# A nanobody against a Bacillales amidase domain

The starting design is a nanobody (VHH) set against a loop-rich surface of an amidase domain-containing protein from Bacillales.

Target sequence: MTYDRQKAVSYANMWWNKPNPQYIYFGNEDCTNYVSQCLYAGGAPMKYWKDRNTGWWYRFSSPPSYSFSWAVAHSLKVFLEKSISGVKGVPVEHPQQLEAGDVICYDFDGDGRWQHNALVVGFNARGEPLINTHSYNRTHAHWALRDSPAHTAKTKYAFFHIVI

Starting nanobody: QVQLVETGGGLVQPGGSLKLSCAASGSISSFSQTGWYRQAPGKQRELVATMDTVGKTYSEDSVKGRFTISRDNAKNTVYLQMNSLKPEDTAVYYCNALRLIFGAFEYWGQGTQVTVSS

In silico complex, binder last:
Amino acid sequence: MTYDRQKAVSYANMWWNKPNPQYIYFGNEDCTNYVSQCLYAGGAPMKYWKDRNTGWWYRFSSPPSYSFSWAVAHSLKVFLEKSISGVKGVPVEHPQQLEAGDVICYDFDGDGRWQHNALVVGFNARGEPLINTHSYNRTHAHWALRDSPAHTAKTKYAFFHIVI
Amino acid sequence: QVQLVETGGGLVQPGGSLKLSCAASGSISSFSQTGWYRQAPGKQRELVATMDTVGKTYSEDSVKGRFTISRDNAKNTVYLQMNSLKPEDTAVYYCNALRLIFGAFEYWGQGTQVTVSS
Repeated sequence: MTYDRQKAVSYANMWWNKPNPQYIYFGNEDCTNYVSQCLYAGGAPMKYWKDRNTGWWYRFSSPPSYSFSWAVAHSLKVFLEKSISGVKGVPVEHPQQLEAGDVICYDFDGDGRWQHNALVVGFNARGEPLINTHSYNRTHAHWALRDSPAHTAKTKYAFFHIVI
Repeated sequence: QVQLVETGGGLVQPGGSLKLSCAASGSISSFSQTGWYRQAPGKQRELVATMDTVGKTYSEDSVKGRFTISRDNAKNTVYLQMNSLKPEDTAVYYCNALRLIFGAFEYWGQGTQVTVSS
């Protein structure tokens, strides 16, 4: 099974400015939940576990439940980096190596705490990735997020090529 | 550091009602999710009801129609209105809150006992 990048991007473009009512919504802290939904729409298989610190999953029960890797920016970054089965993040050094449907993680303070995630949805005329994300809701924004109020001179990025 | 304190538990007869309160030491509008868990003797703690940031609520099937989660942001308080109580609702009820921006921060109250018995 291969990651369907077109489905992930189509999902990202449908839901960038509004929550999908099939999922819980975290308001100003929804970026990871949104990116996880995009990955799932692209065919990333859930990895269910009893413990919220393990796997990558969302259960559509009432109330819904989910792993921290589904909903927390740092946890998703660590999960993608360490995953050896199902959805995986292959680190690349430069944003130009990314493809549509890939993930960027952000450490705005440069302190090892990953605070934000975004999905690559396209590229500008210079070949630089454009991203969608929640909180702020953004579509086709420049990958570096230099206009974000969270951005600092210490900002670090993790670029992940997504494979299943 | 956020503290959560539950009140409103007690002994009640079957069919009765209780309203639990969860007072937070900080603004509850800053949480990504708030909710109530319960733990009956000898059982695992279970999620009973949650509320997302826009006020949408979710309830476990066994309490749907009987329990209602709500909040008052001005008082930094989350509530659980429990109606038509049954003996199987007997448990310690815990308030829970999540902040998801800097890692997974879960905050738990110490719990309040609800006992439904004749």

Numbering runs sequentially along each chain, without an antibody scheme. The binder's CDR2 loop lies along the target's Ile24 to Gly27 and reaches Pro63 and Pro64. CDR1 hydrogen-bonds to target Glu29 and Tyr66, while CDR3 extends across target Phe26, Phe68 and Val72 to Gln115. All structures and outcomes here are a model's predictions, and real binding may differ.

Each design alters the best so far, the current lead. Substituted residues are always the binder's.

## 1. Ser30Arg/Asp52Asn

Ser30 grazes target Glu29, and Asp52 rests against target Ile24. What does Ser30Arg/Asp52Asn do? The design scores far below the current lead, and the model cannot place it reliably. Arginine's bulk or the loss of aspartate's charge could be responsible, but the pair cannot be separated.

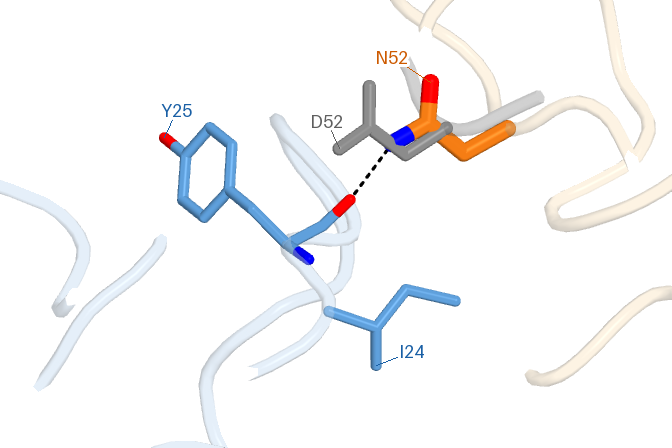
Asp52Asn near target Ile24 and Tyr25, with the old side chain gray, the new one orange and target residues blue. Throughout, dashed lines are the polar contacts of just the one model drawn; only those that persist from model to model count as bonds in the text.

## 2. Leu98Ile

Leu98 only brushes target Arg52, Tyr66 and Phe68. Does moving its branch with Leu98Ile matter? The result is about level with the current lead, which stays. Ile98 settles against target Arg52, and binder Leu100 gains target Phe68 and Ala71 but loses its backbone hydrogen bond to Glu29. The gains and loss may cancel.

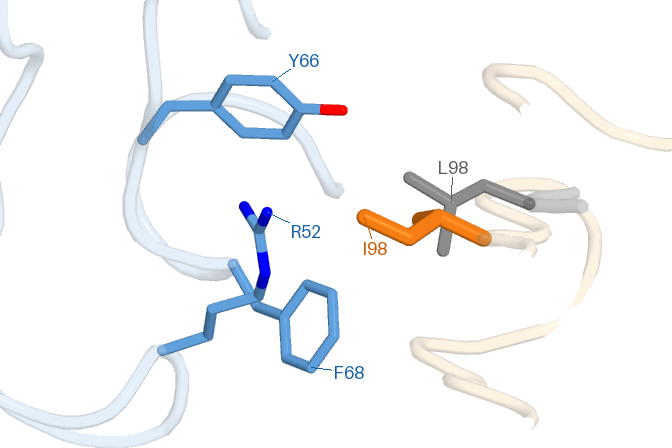
Leu98Ile with target Arg52, Tyr66 and Phe68.

## 3. Val54Ile

Val54, in CDR2, leans on target Tyr25. What comes of adding a carbon with Val54Ile? This design scores above the current lead and replaces it. Ile54 keeps the contact, and binder Asp52 gains a hydrogen bond to the Tyr25 backbone. The larger hydrophobic group probably seats the loop more snugly.

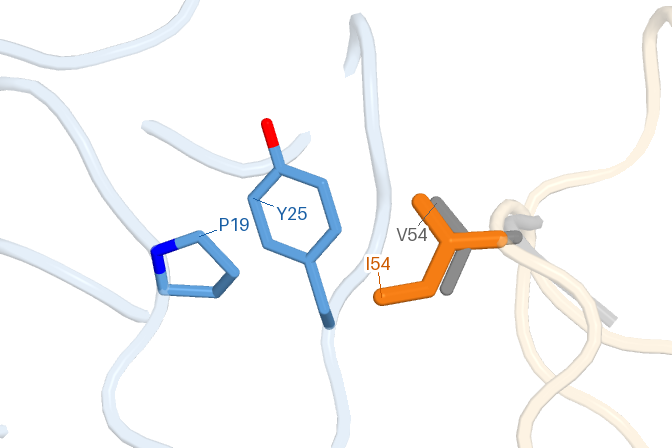
Val54Ile with target Pro19 and Tyr25.

## 4. Tyr58Asp

Tyr58 spans target Ile24, Pro63 and Pro64. How does a small acid fare there, in Tyr58Asp? It scores below the current lead. Asp58 retains the prolines and hydrogen-bonds to target Ser62, as does binder Lys64, but it no longer reaches Ile24. Polar bonds seem a poor exchange for a ring covering this nonpolar patch.

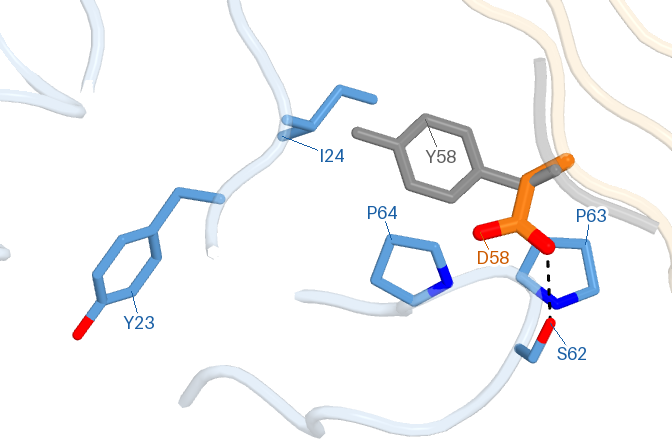
Tyr58Asp with target Ile24, Ser62, Pro63 and Pro64.

## 5. Tyr58Phe/Phe102Trp

Tyr58 lies on that same patch, and Phe102, in CDR3, meets target Gln115. What follows from Tyr58Phe/Phe102Trp? Scoring above the current lead, the pair is carried forward. Phe58 keeps tyrosine's partners, Trp102 adds target Arg113, and binder Lys56 gains a hydrogen bond to the target's Tyr23 backbone. The hydroxyl looks dispensable, and tryptophan's broad face may suit arginine, though neither substitution can claim the credit alone.

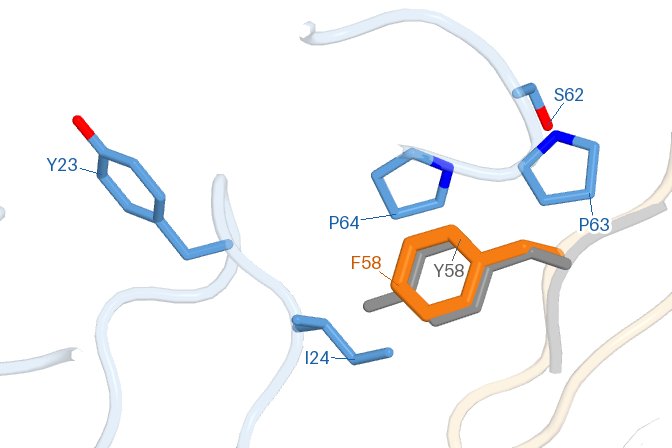
Tyr58Phe with target Ile24, Pro63 and Pro64.

## 6. Ile54Leu/Phe58Leu

Ile54 touches target Tyr25, while Phe58 covers target Ile24 and the prolines. Where does Ile54Leu/Phe58Leu land? Far below the current lead, with no dependable placement on the target. Both positions remain hydrophobic, so shape probably matters at one or both.

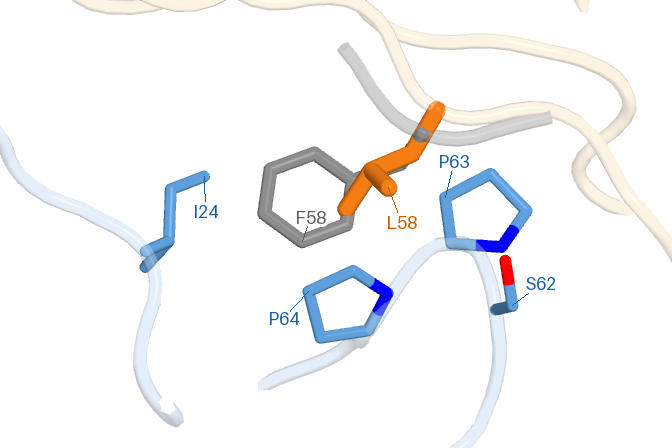
Phe58Leu with target Ile24, Ser62, Pro63 and Pro64.

## 7. Lys56Gln

Lys56 hydrogen-bonds to the backbone of target Pro21 and Tyr23. What happens when Lys56Gln removes its charge? The design scores about the same, and lysine stays. Gln56 keeps only the Tyr23 bond, suggesting that a neutral donor is enough here.

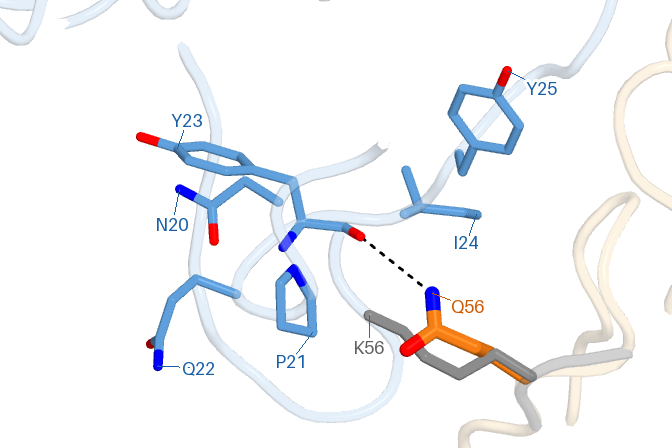
Lys56Gln beside the target's Asn20 to Tyr25 stretch.

## 8. Ser32Tyr/Gly103Leu

Ser32 sits against target Phe26, and Gly103 skims target Val72. What is the effect of enlarging both through Ser32Tyr/Gly103Leu? The design falls far below the current lead, and its position on the target is uncertain. Tyrosine may crowd the space beside Phe26, though leucine's part is unknown.

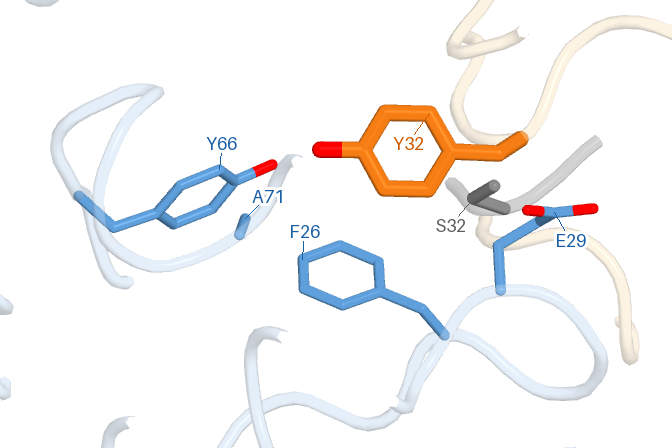
Ser32Tyr with target Phe26, Glu29, Tyr66 and Ala71.

## 9. Asp52Phe/Phe58Tyr

Asp52 contacts target Ile24 and Tyr25, bonding to the latter's backbone, and Phe58 lies over Ile24 and the prolines. How does Asp52Phe/Phe58Tyr compare? It scores below the current lead. Tyr58 keeps the same partners, while Phe52 meets target Ile24, Phe26 and Tyr66. Binder Asp52's bond and Thr53's backbone bond to Tyr25 are gone, as are CDR1 contacts with Ile24 and Phe26. The new ring plausibly displaces its neighbors, although the restored hydroxyl may also cost something.

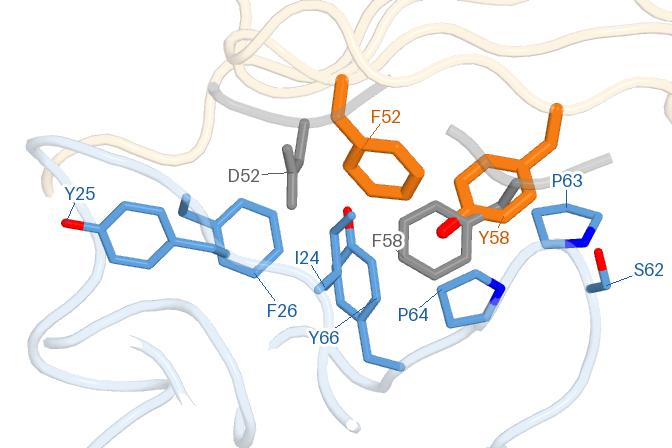
Asp52Phe/Phe58Tyr with target Ile24, Tyr25, Phe26, Pro63, Pro64 and Tyr66.

## 10. Asp52Thr/Leu100Tyr

Asp52 holds the target's Tyr25 backbone, and Leu100 nestles against target Phe26 and Val72. What about Asp52Thr/Leu100Tyr? No trustworthy complex emerges, and the design scores far below the current lead. Threonine may not reproduce the hydrogen bond, or tyrosine may overfill leucine's place.

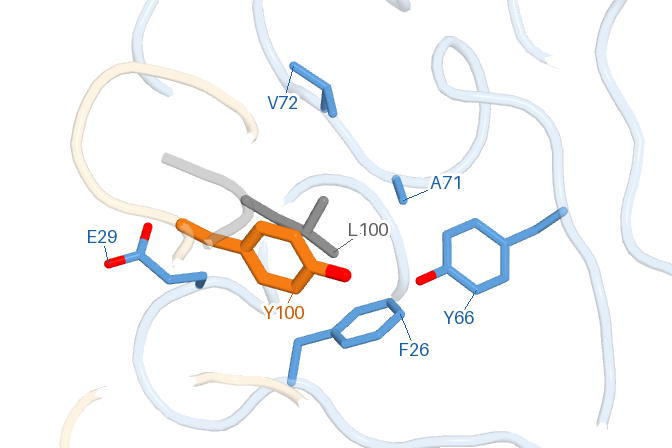
Leu100Tyr, laid onto the earlier design's pose, with target Phe26, Glu29 and Val72.

## 11. Ile54Ser/Gly103Pro

Ile54 rests on target Tyr25, and Gly103 is just within reach of target Val72. What does Ile54Ser/Gly103Pro bring? It comes in below the current lead. Neither new residue keeps a steady hold on the target, and binder Asp52 loses its bond to Tyr25. That fits a role for Ile54 in seating CDR2, but proline may also distort CDR3.

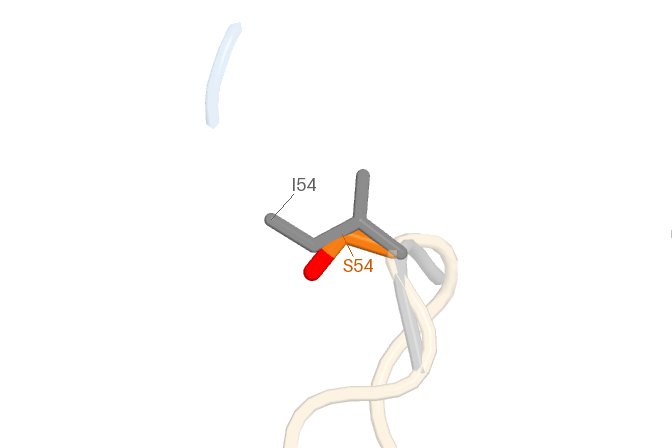
Ile54Ser, with the old binder laid onto the new pose and no target residue close enough to draw.

## 12. Gly103Arg

Gly103 makes only glancing contact with target Val72. What does a long, charged side chain do, in Gly103Arg? The design scores above the current lead and takes over. Arg103 also just grazes Val72, so the contacts do not explain the gain.

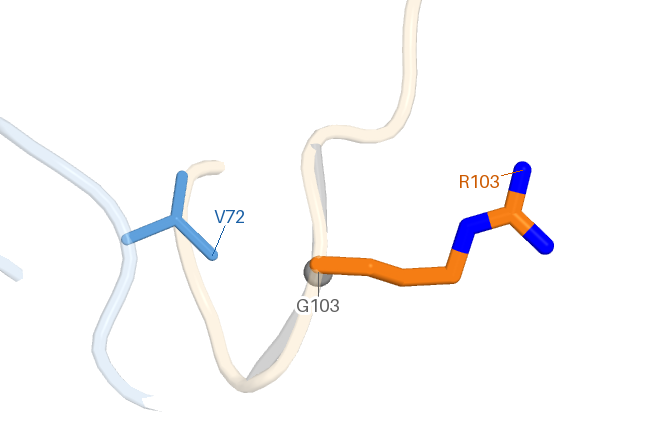
Gly103Arg with target Val72.

## 13. Lys56Arg

In the current lead, Lys56 bonds to the backbone of target Pro21. Does Lys56Arg change anything? The two score about evenly, and lysine is kept. Arg56 reaches the backbone of both Pro21 and Tyr23, so this site appears to accept several long hydrogen-bond donors.

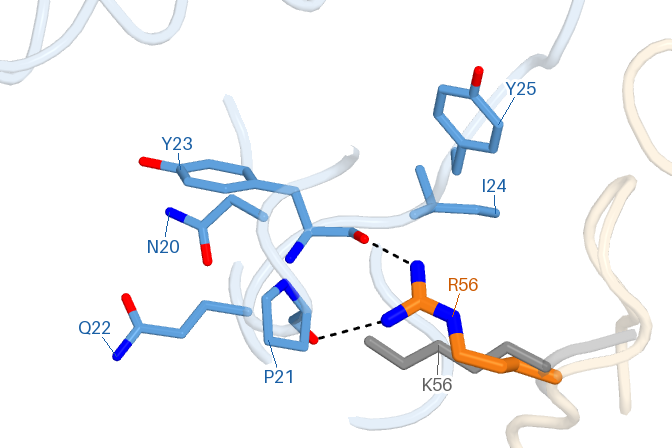
Lys56Arg beside the target's Asn20 to Tyr25 stretch.

## 14. Arg99Asn/Leu100Trp

Arg99 forms a salt bridge with target Glu29. Leu100 bonds to Glu29 through its backbone and touches target Phe26, Tyr66 and Val72. How does Arg99Asn/Leu100Trp fare? It scores far below the current lead, without a credible docked arrangement. The lost charge pairing could be responsible, as could bulk at position 100, where tyrosine also accompanied a steep fall.

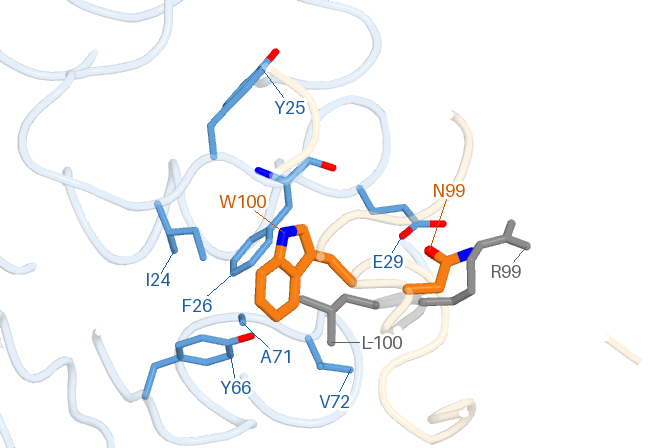
Arg99Asn/Leu100Trp, laid onto the earlier design's pose, with target Phe26, Glu29, Tyr66 and Val72.

## 15. Phe58Ile

Phe58 bridges target Ile24, Pro63 and Pro64. What happens with Phe58Ile alone? The design drops far below the current lead. Ile58 touches target Ser62 and the prolines but misses Ile24, and binder Asp52 and Thr53 lose hydrogen bonds to the Tyr25 backbone. Taken with the aspartate and leucine designs, this suggests that an aromatic ring's reach holds CDR2 in place.

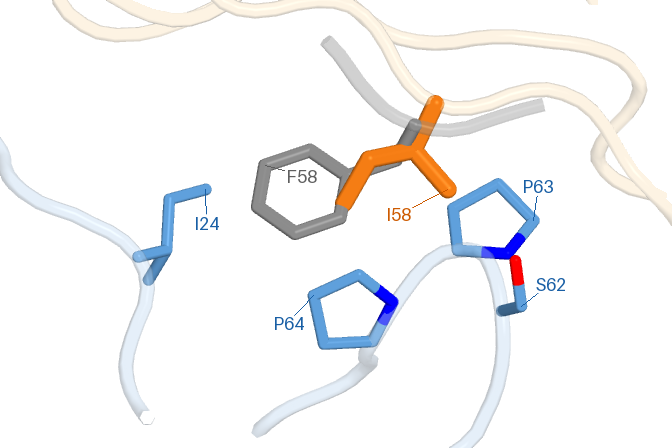
Phe58Ile with target Ile24, Ser62, Pro63 and Pro64.

## 16. Ile101Phe

Ile101 lies against target Glu29. Does Ile101Phe make a difference? It scores on a par with the current lead, which is retained. Phe101 only brushes target Glu29, Val72 and Ala73, so the ring probably finds no pocket to fill.

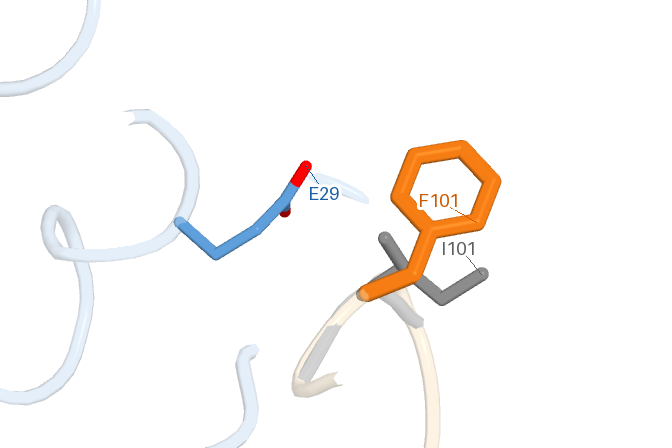
Ile101Phe with target Glu29.

## 17. Gln33Met

Gln33 touches target Ile24 and hydrogen-bonds to target Tyr66. What comes of the similarly sized but nonpolar Gln33Met? This design scores below the current lead. Met33 keeps Ile24 and adds target Phe26, but the Tyr66 bond disappears, and binder Asp52, Leu100 and Ile101 each lose a contact. The amide likely helps align the surrounding loops.

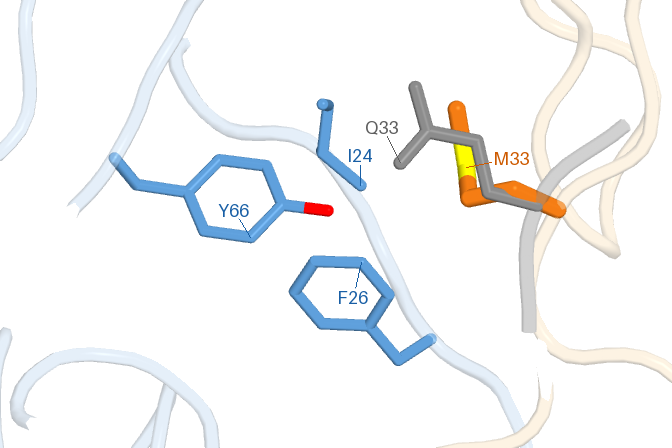
Gln33Met with target Ile24, Phe26 and Tyr66.

## What this target wants

The best design overall is design 12, which carries Val54Ile/Tyr58Phe/Phe102Trp/Gly103Arg. It scores far above the start, with a confidently predicted interface.

Final nanobody: QVQLVETGGGLVQPGGSLKLSCAASGSISSFSQTGWYRQAPGKQRELVATMDTIGKTFSEDSVKGRFTISRDNAKNTVYLQMNSLKPEDTAVYYCNALRLIWRAFEYWGQGTQVTVSS

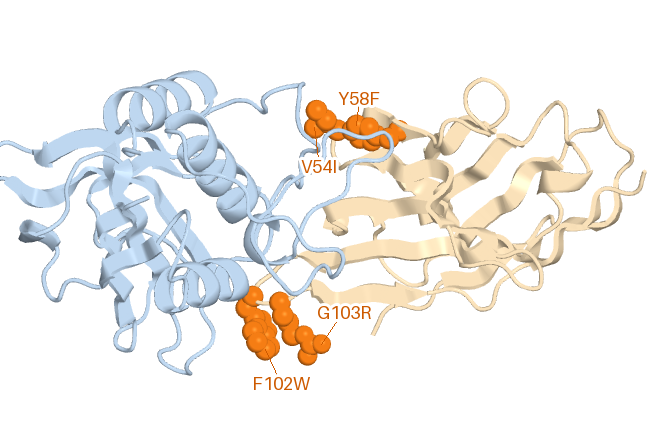
The final complex, target pale blue and binder pale orange, with side chains that differ from the start as orange spheres.

In CDR2, the predictions favor an aromatic ring at binder position 58, spanning target Ile24, Pro63 and Pro64, and isoleucine at 54 against target Tyr25. Binder Asp52 and Thr53 supply hydrogen bonds to the Tyr25 backbone, while position 56 accepts lysine, glutamine or arginine. In CDR1, they favor Gln33 bonded to target Tyr66.

In CDR3, the favored design pairs Arg99 with target Glu29 and fits Leu100 among target Phe26, Tyr66 and Val72. Its Trp102 lies against target His74, Arg113 and Gln115, though tryptophan was never tested alone. Arginine is preferred to glycine at 103 for reasons unseen, and positions 98 and 101 tolerate the hydrophobic swaps tried.

The predictions disfavor a nonaromatic residue at binder position 58 and methionine at 33. Replacing Asp52 or placing large rings at 32 or 100 also looks risky, although that evidence comes only from paired substitutions.